Student: The target is a bacterial polymerase beta nucleotidyltransferase domain-containing protein.

Target sequence: MQKKNKKLRLANNALRSIVDRIREGYFPEKIILFGSLSTGKINASSDIDIMVIKKTTKNPWDRMKDIDCFVDHEFPVDFLVYTPSEIKNRIEDGDVFVKDILEHGKIVYEK

Starting nanobody, numbered sequentially: QVQLQESGGGLVQAGGSLRLSCAASGNIFSIRAMGWYRQAPGKEREFVAAIYRNGSTDYADSVKGRFTISRDNAKNTVYLQMNSLKPEDTAVYYCASLPSSYWGQGTQVTVSS

Predicted complex (target, then binder):
């Protein structure tokens, strides 16, 4: 119990810091938390999983390059960076993974 | 630091196939994405394909449906399966990783008509 509470506190502190840095330096439309931190099922190998929605003409590689400078590596973080139109297209194409994030994920920032 | 080594290039007839490999070594646990770029003589380097830590992929429009990127995490290796090759695909293919934009030395792919 003590160990789980400490890991959750550390993960939440890291999430808050990452969200603030991305919000203030990258200027996204929305940030959504998903995965184990969103459900509270945290274990030793848990990552912070976030989807960032950003209006941009850059390809996904360059988006990842741009956002990396706002994230340190003290807590494991994985990113998905989509444009609003890409989200719409994936929903229309039946992407259940993206649909699940939008339906069950926790919005941690929205313009 | 991350080191990237490409292999699998060569000469192939139009319509043929090749599989490129990119083996990563060094600080591999920091890698968030690996991908392929290509550069033809006299042209700028262009994006081909990427695979991200979460397994999602992205492709340039010119290669969609013909090229497939994949990863073997046990070998720290990314593959580019290139099918239905065209003379326009002739280039030096470079493996790249993020963060910090590490690059391999490149492998030549030549597609003859």
């Amino acid at each position: 119990m003590q160990k789980k509470n400490k890991k959750l506190r550390l993960a939440n502190n890291a999430l808050r810091s990452i969200v603030d840095r991305i919000r203030e330096g990258y200027f996204p439309e929305k940030i959504i938390l998903f995965g184990s931190l969103s459900t509270g099922k945290i274990n030793a190998s848990s990552d912070i999983d976030i989807m960032v929605i950003k209006k941009t003409t850059k390809n996904p590689w360059d988006r990842m390059k741009d956002i990396d400078c706002f994230v340190d590596h003290e807590f494991p973080v994985d990113f998905l960076v989509y444009t609003p139109s890409e989200i719409k297209n994936r929903i229309e194409d039946g992407d259940v993974f993206v649909k699940d994030i939008l339906e069950h994920g926790k919005i941690v920032y929205e313009k | 630091q991350v080191q990237l080594q490409e292999s699998g290039g060569g000469l192939v007839q139009a319509g043929g196939s090749l599989r490129l490999s990119c083996a990563a070594s060094g600080n591999i646990f920091s890698i968030r994405a690996m991908g392929w770029y290509r550069q033809a003589p006299g042209k700028e380097r262009e994006f081909v394909a990427a695979i991200y830590r979460n397994g999602s992929t992205d492709y340039a429009d010119s290669v969609k449906g013909r090229f497939t990127i994949s990863r073997d995490n046990a070998k720290n290796t990314v593959y580019l399966q290139m099918n239905s090759l065209k003379p326009e695909d002739t280039a030096v293919y470079y493996c790249a990783s993020l963060p910090s934009s590490y690059w391999g030395q490149g492998t030549q792919v030549t597609v003859s008509s």

Tutor: All structures and outcomes here are computed predictions, not measurements.

Student: The binder's Leu98, in CDR3, rests against target Trp61, Met64 and Lys65. Is it true that p.Leu98Asn would leave binding unaffected?

Tutor: Yes, predicted binding is essentially unaffected, so the parent sequence stays. Asparagine keeps touching Trp61 and Met64, and a hydrogen bond to Trp61's backbone may offset the lost hydrophobic contact.

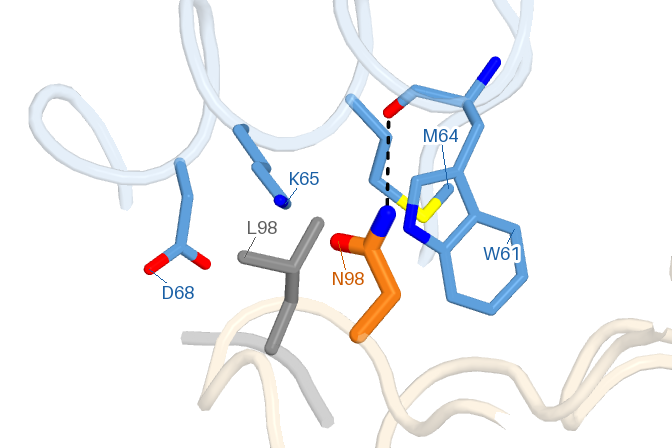
Binder p.Leu98Asn beside target Trp61, Met64 and Lys65, with the old side chain gray, the new orange and target residues blue. These views use one predicted model apiece and draw its polar contacts as dashes; a bond that most other predictions lack is treated as absent in the text.

Student: Is complex formation favoured or disfavoured by p.Leu98Tyr, at that same position?

Tutor: Disfavoured, by prediction. No reliable pose emerges, so there are no contacts to interpret, but the ring may be too bulky where leucine and asparagine fit.

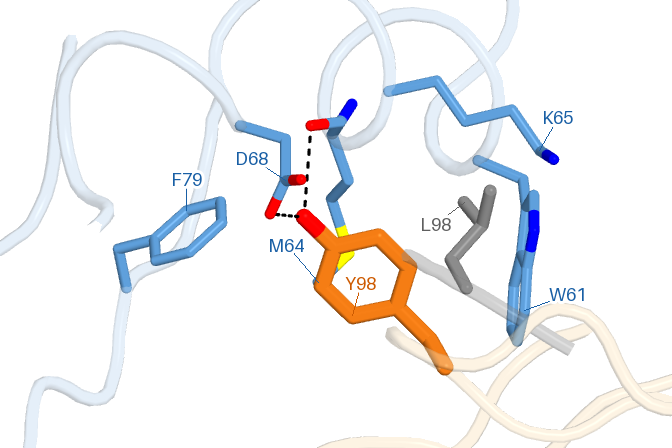
Binder p.Leu98Tyr near target Trp61, Met64 and Lys65.

Student: Pro99 in CDR3 lies against target Asp68. Tighter or looser binding after p.Pro99Arg?

Tutor: Neither, really, in the prediction, so proline stays. Arginine forms salt bridges with target Asp68 and Asp72, but binder Ala96 loses contact with target Trp61. Gains and losses may cancel.

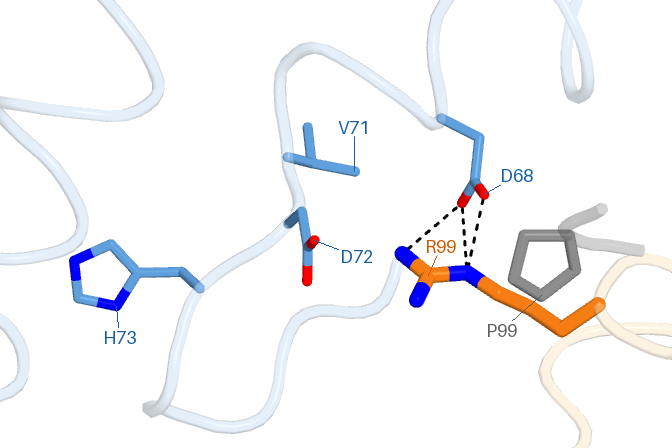
Binder p.Pro99Arg near target Asp68 and Asp72.

Student: Ser101 in CDR3 only grazes target Lys65. Briefly, what is the expected effect of p.Ser101Glu?

Tutor: It is expected to enhance binding, and joins the parent sequence. Glutamate lies against Lys65, forms a salt bridge with it and hydrogen-bonds to target Trp61. Its greater reach and negative charge probably both matter.

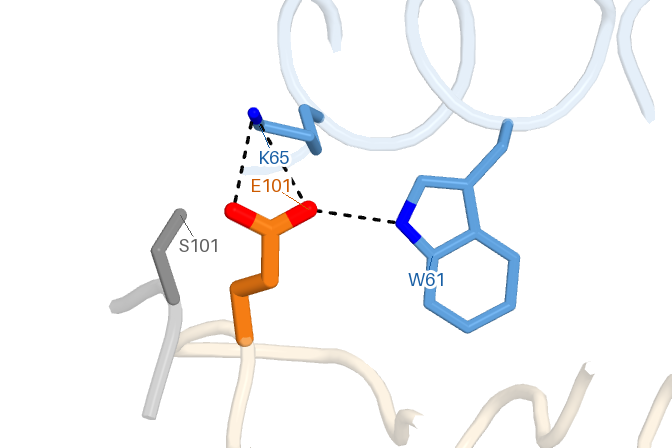
Binder p.Ser101Glu with target Trp61 and Lys65.

Student: Tyr52 in CDR2 covers target Met64 and Leu80. Might the p.Tyr52Asp variant bind more poorly?

Tutor: Yes, much poorer binding is expected, with no dependable pose. A short, charged side chain is probably a poor substitute for a ring on this hydrophobic patch.

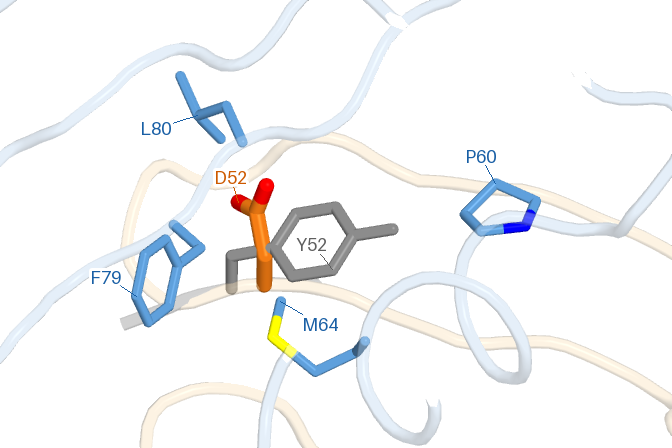
Binder p.Tyr52Asp near target Met64 and Leu80.

Student: Phe29 in CDR1 makes no lasting contact with the target. Say whether p.Phe29Ser hurts or helps.

Tutor: It helps predicted binding and is carried forward. Serine makes no lasting contact either, though binder Ser56 gains a hydrogen bond to target Tyr82. Any effect seems indirect, and the contacts don't reveal how it arises.

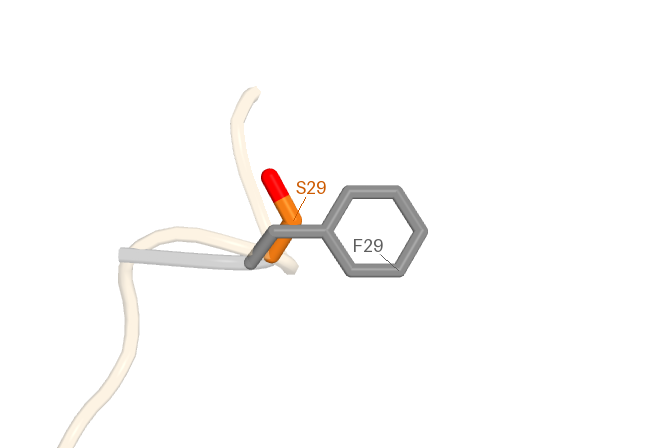
Binder p.Phe29Ser, with no target residue near enough to draw.

Student: Pro99 now just brushes target Asp68. Would p.Pro99His leave binding unaffected?

Tutor: No, predicted binding drops. Histidine hydrogen-bonds to Asp68, but binder Ala33, Tyr37 and Ser56 lose contacts with target Trp61, Asp62 and Leu80, respectively. The binder may shift to accommodate it.

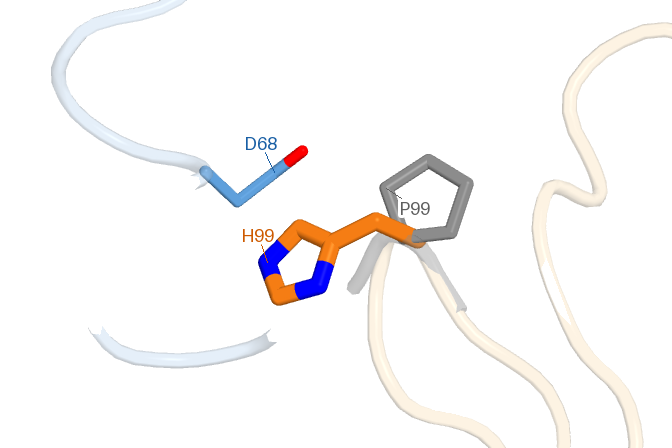
Binder p.Pro99His beside target Asp68.

Student: Is complex formation favoured or disfavoured by p.Pro99Leu instead?

Tutor: Strongly disfavoured in the model. Leucine meets target Asp68, while binder Glu101 loses its hydrogen bond to target Trp61 and its packing against Lys65. Proline may hold the loop in shape, with arginine's salt bridges compensating for its loss in a way histidine and leucine cannot.

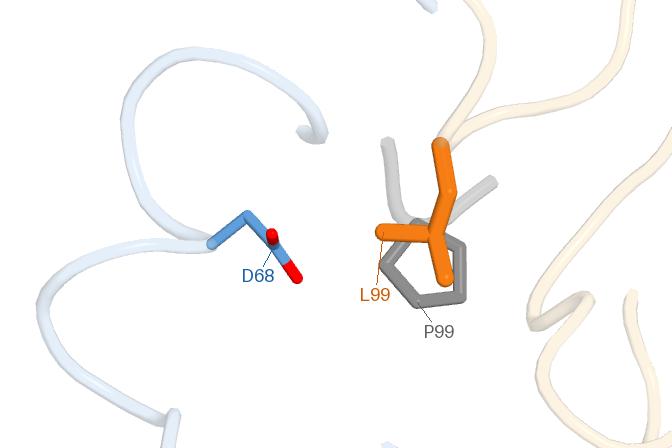
Binder p.Pro99Leu beside target Asp68.

Student: Asn54 in CDR2 lightly touches target Phe34, Leu80 and Phe97. Tighter or looser after p.Asn54Trp?

Tutor: Looser, as predicted. Tryptophan spreads over those residues and target Asp49, Asp78 and Phe79, but binder Ser56 loses hold of target Leu80 and Tyr82. The large ring may displace its own loop.

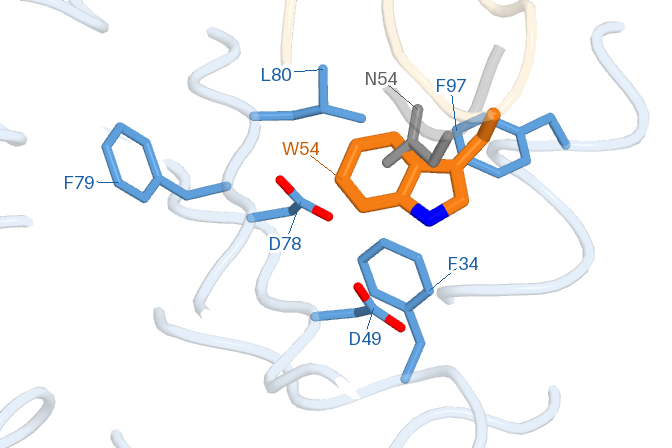
Binder p.Asn54Trp among target Phe34, Asp49, Asp78, Leu80 and Phe97.

Student: Ala50 in CDR2 sits against target Trp61. What is the expected effect of p.Ala50Tyr?

Tutor: It is expected to diminish binding. Tyrosine touches Trp61 and target Met64, but binder Ala33 and Glu101 lose contacts with Trp61, and binder Tyr37 its hydrogen bond to target Asp62. It likely crowds the space Trp61 occupies.

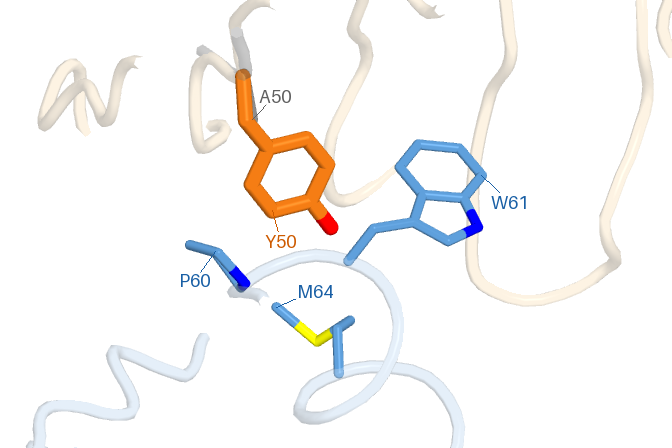
Binder p.Ala50Tyr with target Pro60, Trp61 and Met64.

Student: Gly35 in CDR1 makes only glancing contact with target Trp61. Might p.Gly35Val bind more poorly?

Tutor: Yes, far poorer binding is expected. Valine presses on Trp61, while binder Ala33, Tyr37 and Phe47 lose contacts with target Trp61, Asp62 and Asn59, respectively. Glycine probably leaves room for the tryptophan to settle.

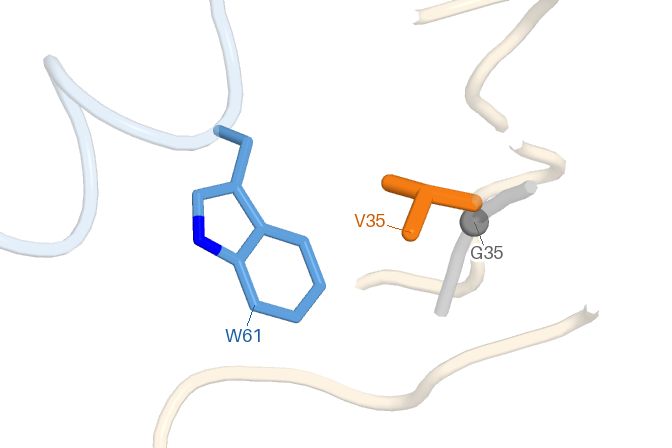
Binder p.Gly35Val against target Trp61.

Student: Arg32 in CDR1 forms a salt bridge with target Asp68, hydrogen-bonds to the backbone of Val77, and lies against Met64 and Phe79. Does p.Arg32Val hurt or help?

Tutor: It hurts predicted binding badly. Valine only skims target Met64, Val77 and Asp78, and binder Ser56 loses its bond to target Tyr82. Losing both arginine's reach and its polar interactions is the likely cause.

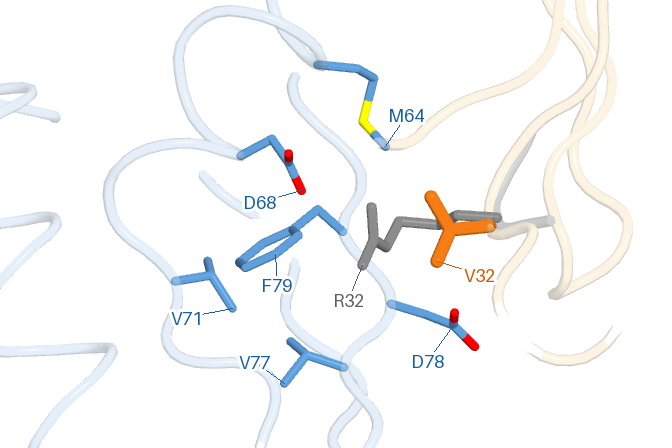
Binder p.Arg32Val near target Met64, Asp68, Val77 and Phe79.

Student: Ser56 in CDR2 contacts target Leu80 and Phe97 and hydrogen-bonds to Tyr82. Is it true that p.Ser56Gly would leave binding unaffected?

Tutor: No, predicted binding rises greatly, and the substitution joins the parent sequence. Glycine hardly touches Leu80 and Phe97, but binder Asn54 now nestles against target Phe34 and Asp78. Binder Tyr37 switches its hydrogen bond from target Asp62 to Asn59, and some contact with target Trp61 and Met64 is lost. Removing the side chain may let CDR2 seat better.

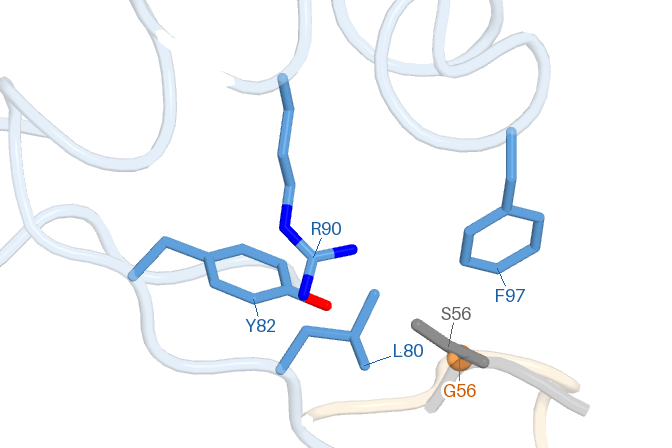
Binder p.Ser56Gly near target Leu80, Tyr82 and Phe97.

Student: With Gly56 so lightly touching target Leu80 and Phe97, is complex formation favoured or disfavoured by p.Gly56Val?

Tutor: It is predicted to be strongly disfavoured. Valine packs against both, but binder Asn54 loses its new contacts and Tyr37 returns to target Asp62. That reversal suggests a side chain here obstructs the better fit.

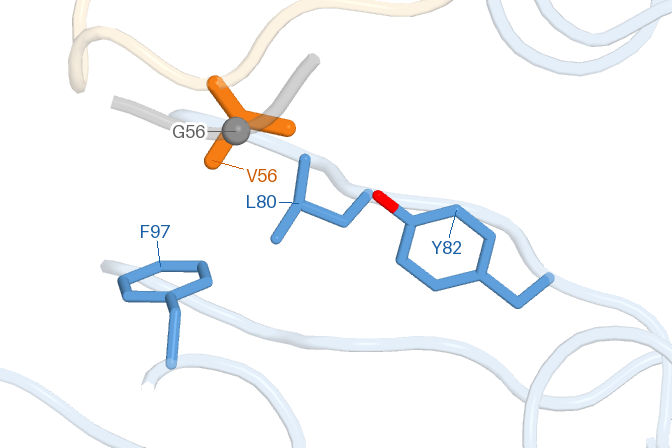
Binder p.Gly56Val near target Leu80, Tyr82 and Phe97.

Student: Ala96 in CDR3 touches target Trp61. Tighter or looser after p.Ala96Leu?

Tutor: Neither, really; predicted binding is similar, so alanine stays. Leucine keeps the contact, and binder Ala33 regains its own with Trp61. This side of the tryptophan apparently has room to spare.

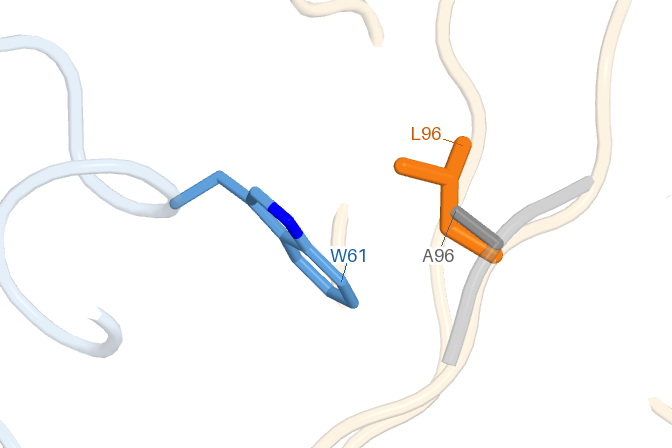
Binder p.Ala96Leu against target Trp61.

Student: Glu101 holds target Lys65 by a salt bridge and Trp61 by a hydrogen bond. What is the expected effect of reverting it with p.Glu101Ser?

Tutor: It is expected to diminish binding sharply. Serine loses both interactions and scarcely reaches Lys65, while binder Asp58 loses a hydrogen bond to target Tyr82. This supports a direct contribution from glutamate.

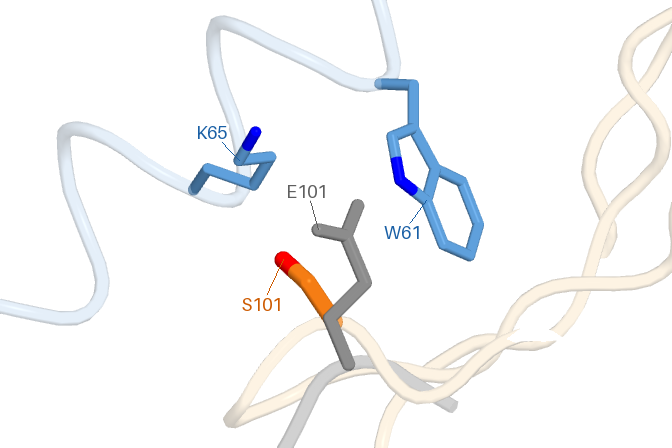
Binder p.Glu101Ser with target Trp61 and Lys65.

Student: Asn54 now rests on target Phe34, Asp78 and Leu80. Might p.Asn54Val bind more poorly?

Tutor: Yes, poorer binding is expected. Valine keeps those contacts and adds target Asp49, but binder Tyr37 and Asp58 lose hydrogen bonds to target Asn59 and Tyr82. Since tryptophan also fares worse, a small polar residue may best suit this partly acidic spot.

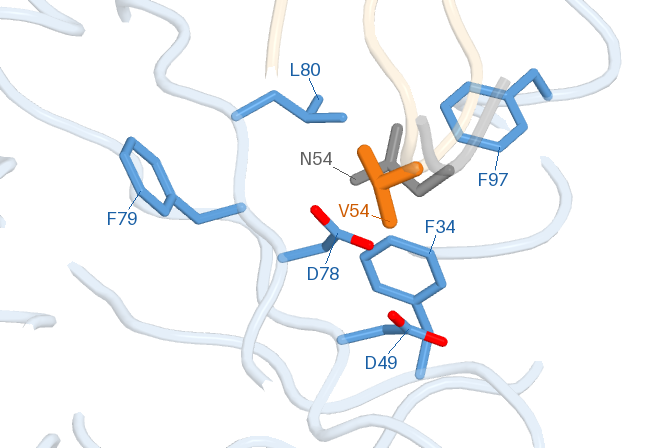
Binder p.Asn54Val among target Phe34, Asp49, Asp78 and Leu80.

Student: Arg32 still engages target Asp68 and the Val77 backbone. Say whether p.Arg32Met hurts or helps.

Tutor: It hurts, according to the prediction. Methionine lies along target Met64, Asp78 and Phe79 but makes neither polar interaction. Taken with valine's result, this suggests that length alone cannot replace arginine's charged tip.

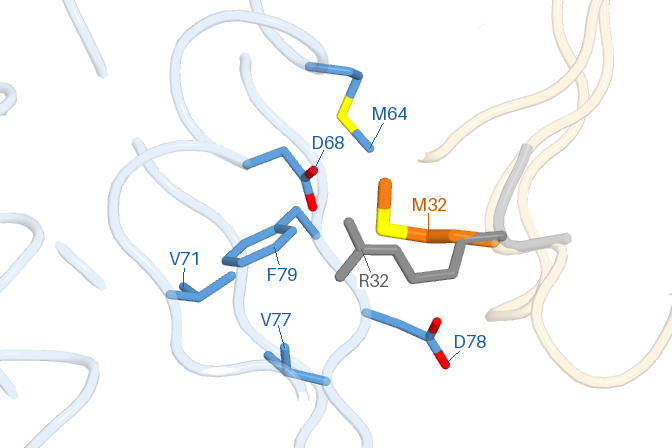
Binder p.Arg32Met near target Met64, Asp68, Val77, Asp78 and Phe79.

Student: Which design comes out best overall?

Tutor: The one carrying p.Phe29Ser+p.Ser56Gly+p.Ser101Glu. It is predicted to bind far better than the starting nanobody, with a confidently modelled interface.

Its sequence: QVQLQESGGGLVQAGGSLRLSCAASGNISSIRAMGWYRQAPGKEREFVAAIYRNGGTDYADSVKGRFTISRDNAKNTVYLQMNSLKPEDTAVYYCASLPSEYWGQGTQVTVSS

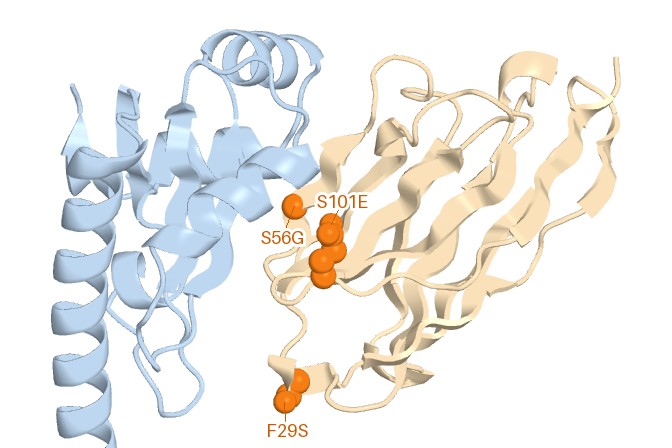
The final complex, with the target pale blue, the binder pale orange and side chains that differ from the start as orange spheres.

Student: What does this target want from a binder?

Tutor: The predictions favour a roomy, largely hydrophobic cradle for the target's helical Trp61, formed by binder framework residues Tyr37 and Phe47 with Ala50, Ala96 and Leu98. Binder positions 35 and 50 do best small, while 96 tolerates leucine and 98 asparagine. Binder Tyr52 supplies a ring over target Met64 and Leu80.

Around that core, they favour complementary charges: binder Glu101 for target Lys65, and binder Arg32 for target Asp68. Binder Arg53 and Asp58 also pair with target Asp78 and Arg90, though no trial tests them. Elsewhere in the binder, they prefer glycine at 56, asparagine at 54, serine at 29, and proline or arginine at 99.

They disfavour stripping the charge from binder position 32 or 101, aspartate at 52, tyrosine at 98, and added bulk at 35, 50, 54 or 56, where new local contacts come with losses elsewhere.